Side-chain replacements in a nanobody designed against an AraC-type DNA-binding domain

The target was an AraC-type DNA-binding domain-containing protein from Burkholderiales, with the sequence: MLSLAALELRHLAPPPPAPTLRWSEGELERLERARELLATRMDRDITLAWLCASVGMNEHRLKQGFRSVFGTTPQRMLLELRMRRAWALLETGCQVAQAGWQVGYAHPSNFSAAFTRFFGRSPKSVFGRRSG

The starting nanobody (VHH) had the sequence: QVQLVESGGGLVQAGGSLRLSCAASGYTDDTDYYGWFRQAPGKEREGVAAMDLRFDITLYADSVKGRFTISRDKGKNTVYLQMDSLKPEDTATYYCAADDFSRRRKPEYHWGQGTQVTVSS

The two are predicted to dock like this:
Amino acid sequence: MLSLAALELRHLAPPPPAPTLRWSEGELERLERARELLATRMDRDITLAWLCASVGMNEHRLKQGFRSVFGTTPQRMLLELRMRRAWALLETGCQVAQAGWQVGYAHPSNFSAAFTRFFGRSPKSVFGRRSG
Amino acid sequence: QVQLVESGGGLVQAGGSLRLSCAASGYTDDTDYYGWFRQAPGKEREGVAAMDLRFDITLYADSVKGRFTISRDKGKNTVYLQMDSLKPEDTATYYCAADDFSRRRKPEYHWGQGTQVTVSS
């Protein structure tokens, strides 16, 4: 008859952390400033390193915050911002090449390709744009 | 779907002002872009002002910059077009349009019925 020792295969896991807010108020403010910097500087080259330095966050934390708070990446947000602003420029009468330049595209063909991929229609097809 | 009703049009003398309203109702949770357009008799519809709610962008046609202002009452789902220093050339039917650009691969506006603005010299 085997004697049963009080043995358990209790896998000692570290205790779960206390419930905490994932993002501090200061970090949320820095993330919002980063979003605002994308909006105000979309016509320029923006590097992730520059954005991080500007708001005082490392790249991993900034990307994680953008995903968690805004549901996207900084690079995707910049693309969306540029495209949506370009749409508004075109429908209020801006010419295609000028709209592309104002949102940060040096070459009209690159702008037109990006715009068409994003919206599924060409820049020339936007309402309010002057024909000709 | 979202429904749009424009109001506030009328007859005004040159140099005067009007404020147009665009009341949005129905499913507005996904709507994140509004535009004001106008169409004069015999002319094509043209964009006048745009408001992007996702990125807080406002833009204007060159012909109305400094005179027209688009704004929004967040609590009432209403977009406004304040029109100052009106000119006879601003005479047109004004339309509000809305869209959900967050989901769009092929944007399609929802349009209001229009409101008439007539500017006499």
């Amino acid at each position: 008859m085997l004697s049963l020792a009080a043995l358990e295969l209790r896998h000692l896991a570290p205790p779960p952390p206390a419930p905490t807010l994932r993002w501090s108020e200061g970090e949320l403010e820095r993330l919002e400033r980063a979003r605002e910097l994308l909006a105000t500087r979309m016509d320029r080259d923006i590097t992730l390193a520059w954005l991080c330095a500007s708001v005082g966050m490392n790249e991993h934390r900034l990307k994680q915050g953008f995903r968690s708070v805004f549901g996207t990446t900084p690079q995707r947000m910049l693309l969306e911002l540029r495209m949506r602003r370009a749409w508004a420029l075109l429908e209020t009468g801006c010419q295609v090449a000028q709209a592309g330049w104002q949102v940060g595209y040096a070459h009209p063909s690159n702008f037109s390709a990006a715009f068409t991929r994003f919206f599924g229609r060409s820049p020339k097809s936007v309402f309010g744009r002057r024909s000709g | 779907q979202v429904q749009l009703v424009e109001s506030g049009g009328g007859l005004v003398q040159a140099g005067g002002s009007l404020r147009l309203s665009c009341a949005a109702s129905g499913y507005t949770d996904d709507t994140d872009y509004y535009g004001w357009f106008r169409q004069a008799p015999g002319k094509e519809r043209e964009g006048v002002a745009a408001m992007d709610l996702r990125f807080d962008i406002t833009l204007y046609a060159d012909s109305v910059k400094g005179r027209f202002t688009i704004s929004r009452d967040k609590g009432k789902n209403t977009v406004y077009l304040q029109m100052d220093s009106l000119k006879p050339e601003d005479t047109a039917t004004y339309y509000c349009a809305a869209d959900d650009f967050s989901r769009r691969r092929k944007p399609e506006y929802h349009w209001g019925q229009g409101t008439q603005v007539t500017v006499s010299s």

The modelled site was largely helical, spanning target residues Met77 to Thr92 and a second stretch around Phe119 and Phe127. All three nanobody CDR loops and several framework residues contacted it. The structures and binding outcomes described here were computed by structure prediction, not measured.

Numbering is sequential along each chain and follows no antibody scheme. Replaced residues are always the nanobody's, and their contact partners the target's. Each round was built on, and compared with, the working design, meaning the best so far.

1. The first round combined Tyr33 to Asn, Arg54 to His and Arg104 to Leu. Tyr33 (CDR1) had touched target Trp87, Ala88 and Glu91, Arg54 (CDR2) had formed a salt bridge with Glu80, and Arg104 (CDR3) had lacked a steady partner. Predicted binding was greatly reduced. The complex could not be modelled reliably, and no one replacement could be blamed.

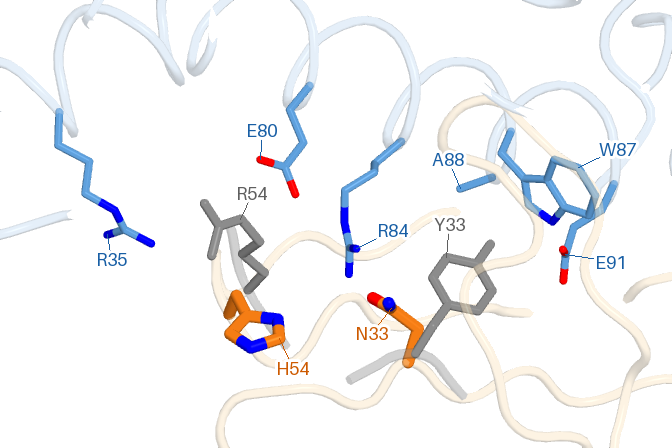
Arg54 to His and Tyr33 to Asn on the earlier pose, with old side chains gray, new ones orange and target residues, including Glu80 and Glu91, blue. Throughout, dashed lines are the polar contacts of just the one model drawn; the text follows the consensus of the predictions, so the two can differ.

2. Tyr109 to Asn replaced a CDR3 residue that hydrogen-bonded to target Trp87 and Glu91. The variant scored far below the working design, and its placement was uncertain. Asparagine can also form hydrogen bonds, but was probably too short to reach these partners.

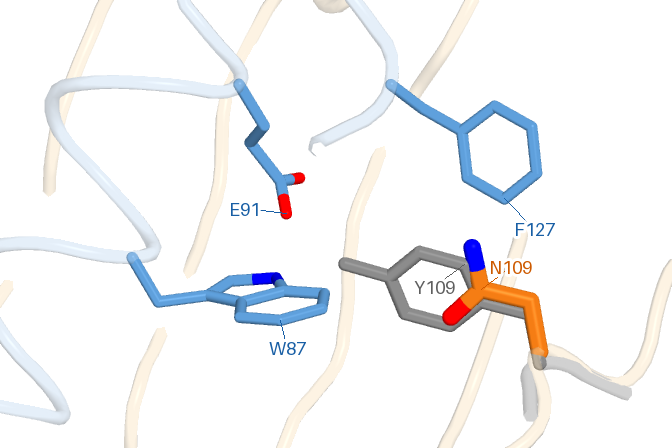
Tyr109 to Asn on the earlier pose, near target Trp87 and Glu91.

3. Tyr33 to Leu exchanged the ring that lay against target Trp87 and Ala88 and hydrogen-bonded to Glu91. Predicted affinity decreased sharply, and no dependable pose emerged. Leucine is hydrophobic but has no hydroxyl, which suggested that nonpolar contact alone was insufficient here.

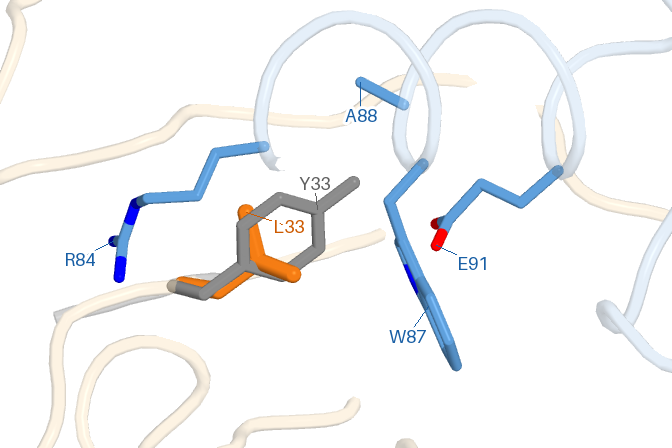
Tyr33 to Leu on the earlier pose, beside target Trp87, Ala88 and Glu91.

4. CDR2 received Asp52 to Ser, Phe55 to Tyr and Leu59 to Ile. Asp52 had paired with target Arg84, Phe55 had rested on Met77, Glu80, Leu81 and Arg84, and Leu59 on Ala88 and Leu89. The set was predicted to weaken binding greatly. No reliable complex remained, and the loss of charge could not be separated from the changes in shape.

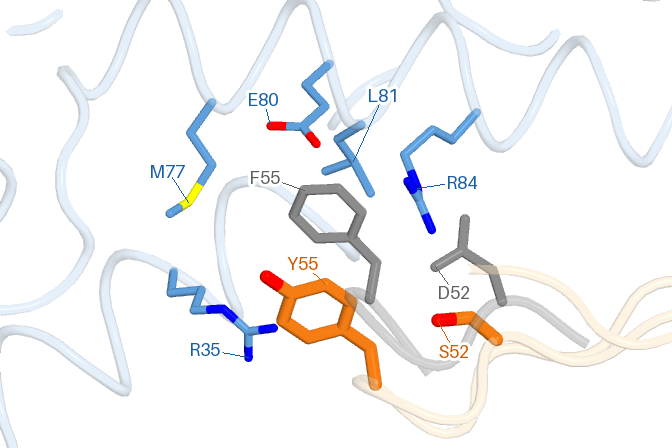
Phe55 to Tyr and Asp52 to Ser on the earlier pose, near target Met77, Leu81 and Arg84.

5. Leu59 to His altered the CDR2 contact with target Ala88 and Leu89. Predicted binding fell steeply, leaving the pose undefined. A polar imidazole was probably a poor partner for these two aliphatic side chains.

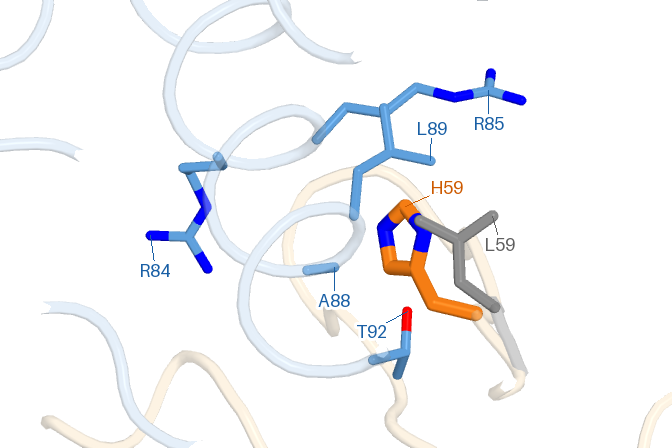
Leu59 to His on the earlier pose, beside target Ala88 and Leu89.

6. Pro107 to Leu changed a CDR3 residue resting on target Trp87 and Phe119. It scored far below the working design, with no trustworthy placement. Proline restricts the backbone and may have held the loop in a shape that leucine could not maintain.

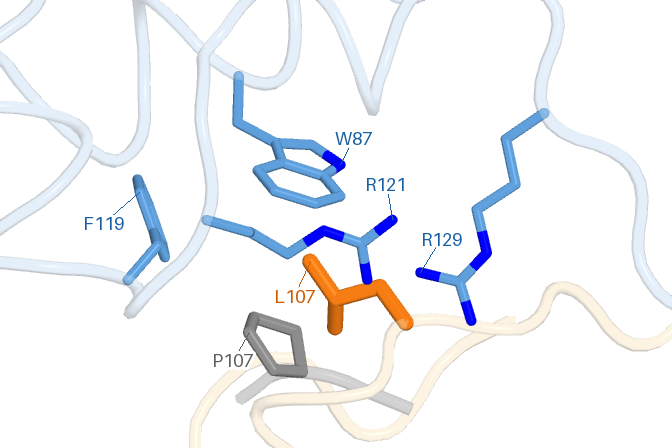
Pro107 to Leu, near target Trp87 and Phe119.

7. Ile57 to Met replaced a CDR2 residue that only grazed target Leu81 and Arg85. Predicted binding improved, and Met57 entered the working design. It packed against both residues, probably because its longer, unbranched chain reached further. Nanobody Arg54 also came near the like-charged target Arg84.

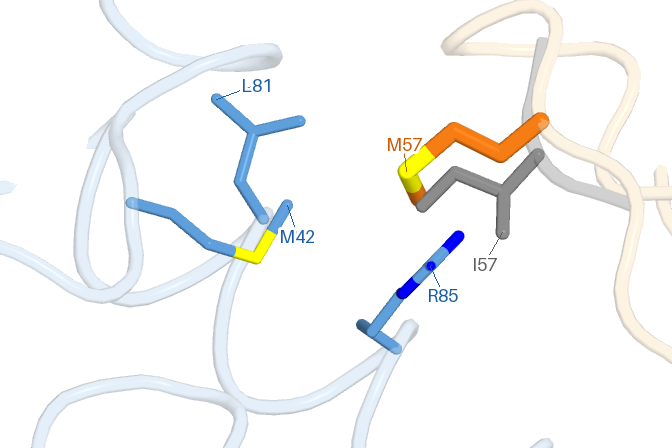
Ile57 to Met, with target Met42, Leu81 and Arg85.

8. Asp52 to Ser, now made alone, changed a salt-bridge partner of target Arg84. Predicted affinity decreased greatly, and the nanobody could not be placed with confidence. A neutral hydroxyl apparently could not substitute for the carboxylate, which might also have sufficed to explain round 4.

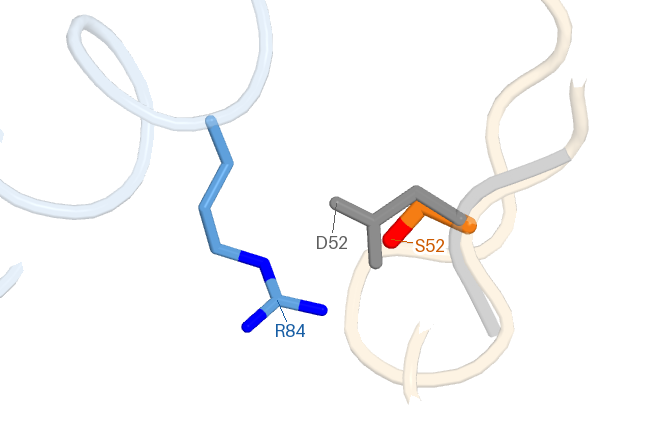
Asp52 to Ser on the earlier pose, beside target Arg84.

9. This round joined Phe55 to Ala, Leu59 to Tyr and Pro107 to Tyr. Phe55 had covered the target patch around Leu81, Leu59 had touched Arg85, Ala88 and Leu89, and Pro107 had touched Trp87. Predicted binding was much reduced, without a credible pose. Lost packing at position 55 or added bulk at the other two could have been responsible.

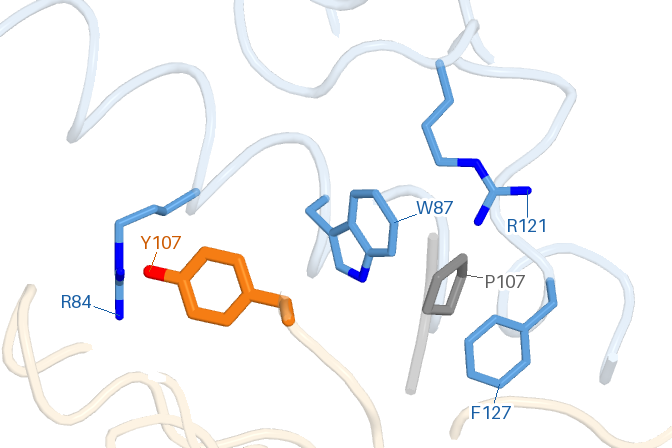
Pro107 to Tyr on the earlier pose, near target Trp87 and Arg121.

10. Phe55 to Tyr and Pro107 to Leu were combined with Phe101 to Tyr. Phe101 (CDR3) had lain against target Arg84, Trp87 and Phe119, Phe55 against the Leu81 patch, and Pro107 against Trp87. The variant scored far below the working design, and its contacts were uncertain. Given round 6, Leu107 could have explained this, so the added hydroxyls could not be judged.

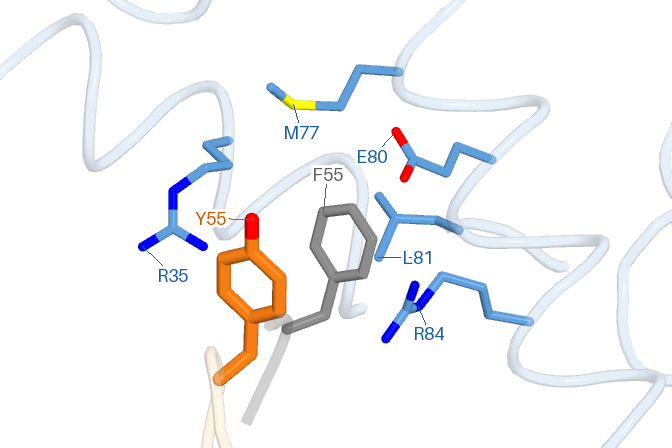
Phe55 to Tyr on the earlier pose, near target Met77, Glu80 and Leu81.

11. Phe101 to Arg placed a charge where the ring had met target Arg84, Trp87 and Phe119. It was predicted to weaken binding severely. No dependable complex was obtained, plausibly because a cation was unfavorable so near Arg84.

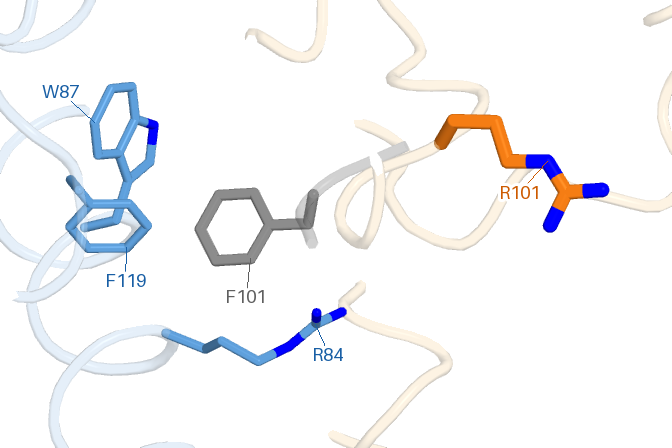
Phe101 to Arg on the earlier pose, with target Arg84, Trp87 and Phe119.

12. Pro107 to Val put a small branched residue at the contact with target Trp87. Predicted affinity dropped sharply, and the pose was unresolved. Since valine is close to proline in size, backbone geometry seemed to matter more than volume.

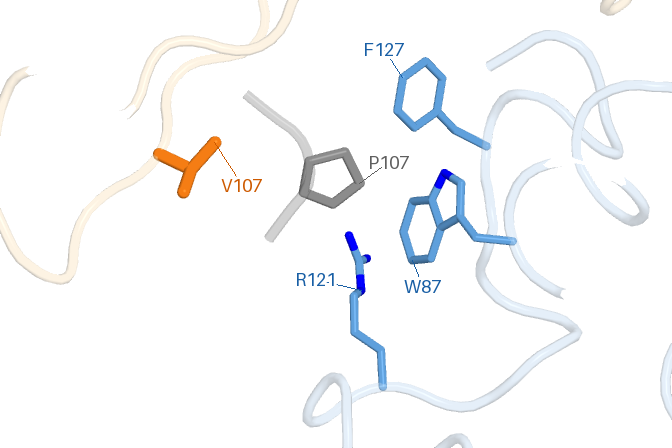
Pro107 to Val on the earlier pose, near target Trp87 and Phe127.

13. Tyr109 to Arg replaced a ring that touched and hydrogen-bonded to target Glu91. Predicted affinity increased, and Arg109 was carried forward. It formed a salt bridge with Glu91, although nanobody Met57 lost contact with Leu81. Unlike the asparagine of round 2, arginine presumably offered both reach and complementary charge.

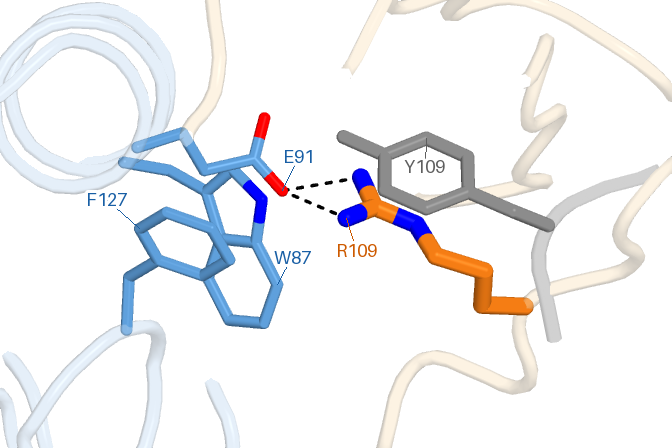
Tyr109 to Arg, with target Trp87, Glu91 and Phe127.

14. Tyr33 to Leu was combined with Arg105 to Lys and Lys106 to Arg in CDR3. Tyr33 had hydrogen-bonded to target Glu91 and Arg105 to the Arg117 backbone, while Lys106 had touched Gly120. Predicted binding was greatly reduced. Leu33 still packed against Trp87 and Ala88, Lys105 met Phe119 and Arg106 grazed it, but both hydrogen bonds were gone. Losing the Glu91 bond was a plausible cause, consistent with round 3 but not isolated here.

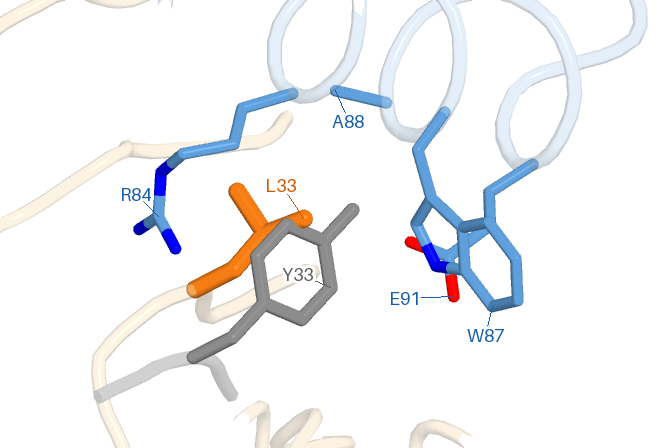
Tyr33 to Leu, with target Trp87, Ala88 and Glu91.

15. Asp32 to Arg reversed the charge of a CDR1 residue that held target Arg84 through a salt bridge and a backbone hydrogen bond. The variant scored far below the working design. The pose shifted and Arg32 scarcely reached Arg84, probably reflecting repulsion where there had been attraction.

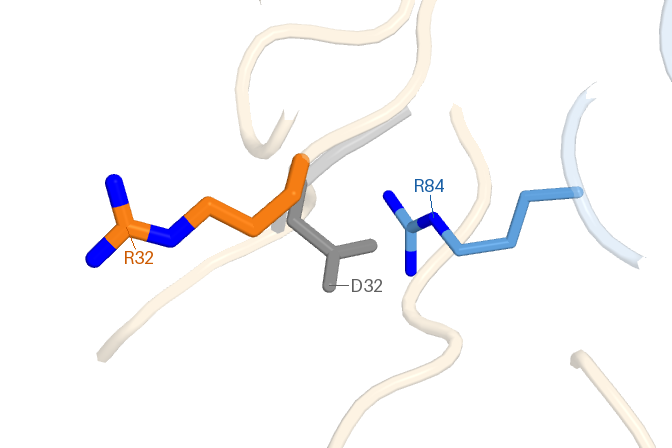
Asp32 to Arg, beside target Arg84.

16. Arg54 to Trp and Thr58 to Glu in CDR2 accompanied Ser102 to Asp in CDR3. Arg54 had paired with target Glu80 and lain against Arg84, Thr58 had made no lasting contact, and Ser102 had brushed Arg84. Predicted affinity decreased greatly, with no reliable pose. Removal of the Glu80 salt bridge may have contributed, as in round 1, but Arg54 was never replaced alone.

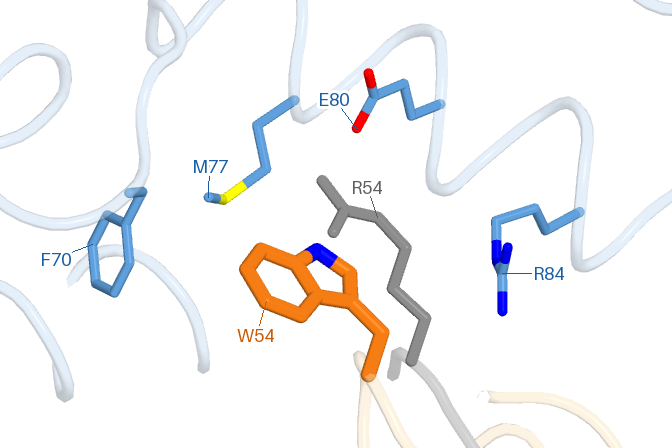
Arg54 to Trp, near target Met77, Glu80 and Arg84.

17. Ala50 to Ser, Phe101 to Leu and Lys106 to Trp were made together. Ala50 (CDR2) had grazed target Ala88, Phe101 had contacted Arg84, Trp87 and Phe119, and Lys106 had touched Gly120. The combination was predicted to strengthen binding, and all three were kept. Ser50 and Leu101 retained the earlier contacts, while Trp106 spread over Trp87, Phe119, Arg121, Ser125 and Val126 and made a backbone-to-backbone hydrogen bond with Phe119. CDR2 also gained contacts with Met77, Leu81 and Arg85. The benefit could not be assigned to one replacement.

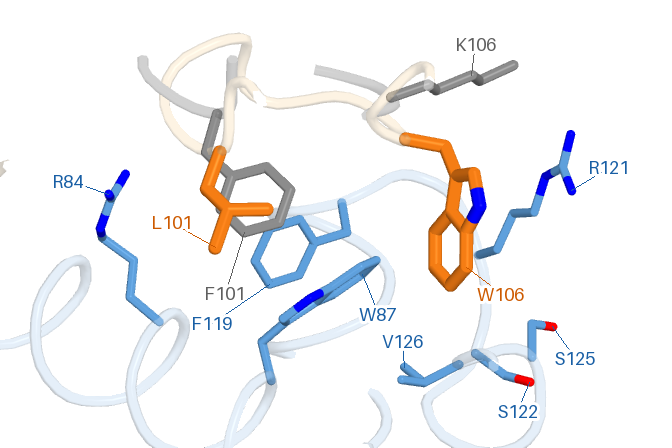
Lys106 to Trp and Phe101 to Leu, near target Arg84, Trp87, Phe119 and Val126.

18. Trp106 to Gly removed the side chain lying across target Trp87, Phe119 and their neighbors. Predicted binding was essentially unchanged, and the working design kept Trp106. Gly106 only brushed Phe119, while nanobody Pro107 gained contact with it. The indole's broad packing therefore seemed to add little, and the previous gain may have come from Ser50, Leu101 or the removal of lysine.

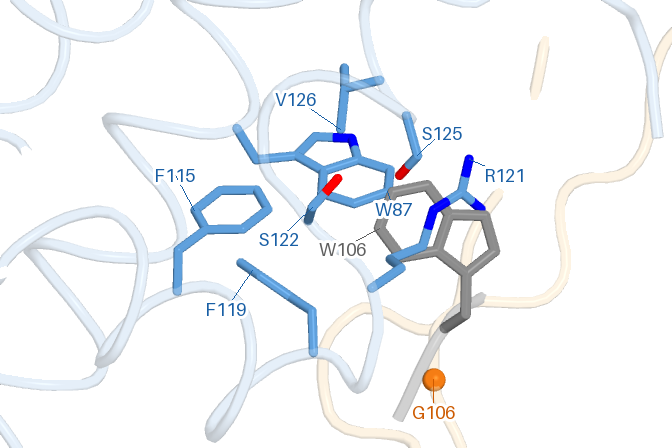
Trp106 to Gly, near target Trp87, Phe119 and Val126.

The best design was that of round 17, carrying Ala50 to Ser, Ile57 to Met, Phe101 to Leu, Lys106 to Trp and Tyr109 to Arg. Its interface was modelled with confidence, and its predicted binding was far above that of the start.

Its sequence was: QVQLVESGGGLVQAGGSLRLSCAASGYTDDTDYYGWFRQAPGKEREGVASMDLRFDMTLYADSVKGRFTISRDKGKNTVYLQMDSLKPEDTATYYCAADDLSRRRWPERHWGQGTQVTVSS

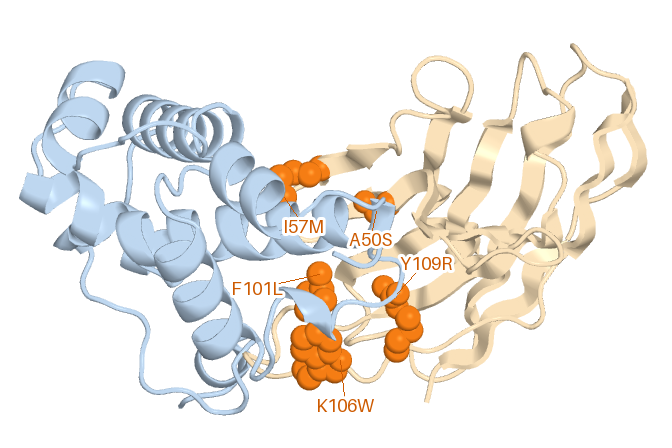
The final complex, with the target pale blue, the nanobody pale orange and side chains differing from the start as orange spheres.

Overall, the predictions favored a binder that complemented two charged target residues. Arg84 was best met by acidic side chains at nanobody positions 32 and 52, and Glu91 by the hydroxyl of Tyr33 and a long, positive side chain at 109. Nanobody Arg54 opposite target Glu80 fitted this pattern on weaker evidence.

Around these pairs, the predictions favored hydrophobic packing: nanobody Met57 near target Leu81, Leu59 against Ala88 and Leu89, leucine or phenylalanine at 101 against Trp87 and Phe119, and Pro107 beside Trp87. Nanobody Phe55 also packed broadly but was never tested alone, whereas position 106 accepted both tryptophan and glycine. The predictions disfavored arginine at 32 or 101, loss of the acid at 52 or the tyrosine at 33, a polar ring at 59, a short amide at 109, and replacement of the proline at 107.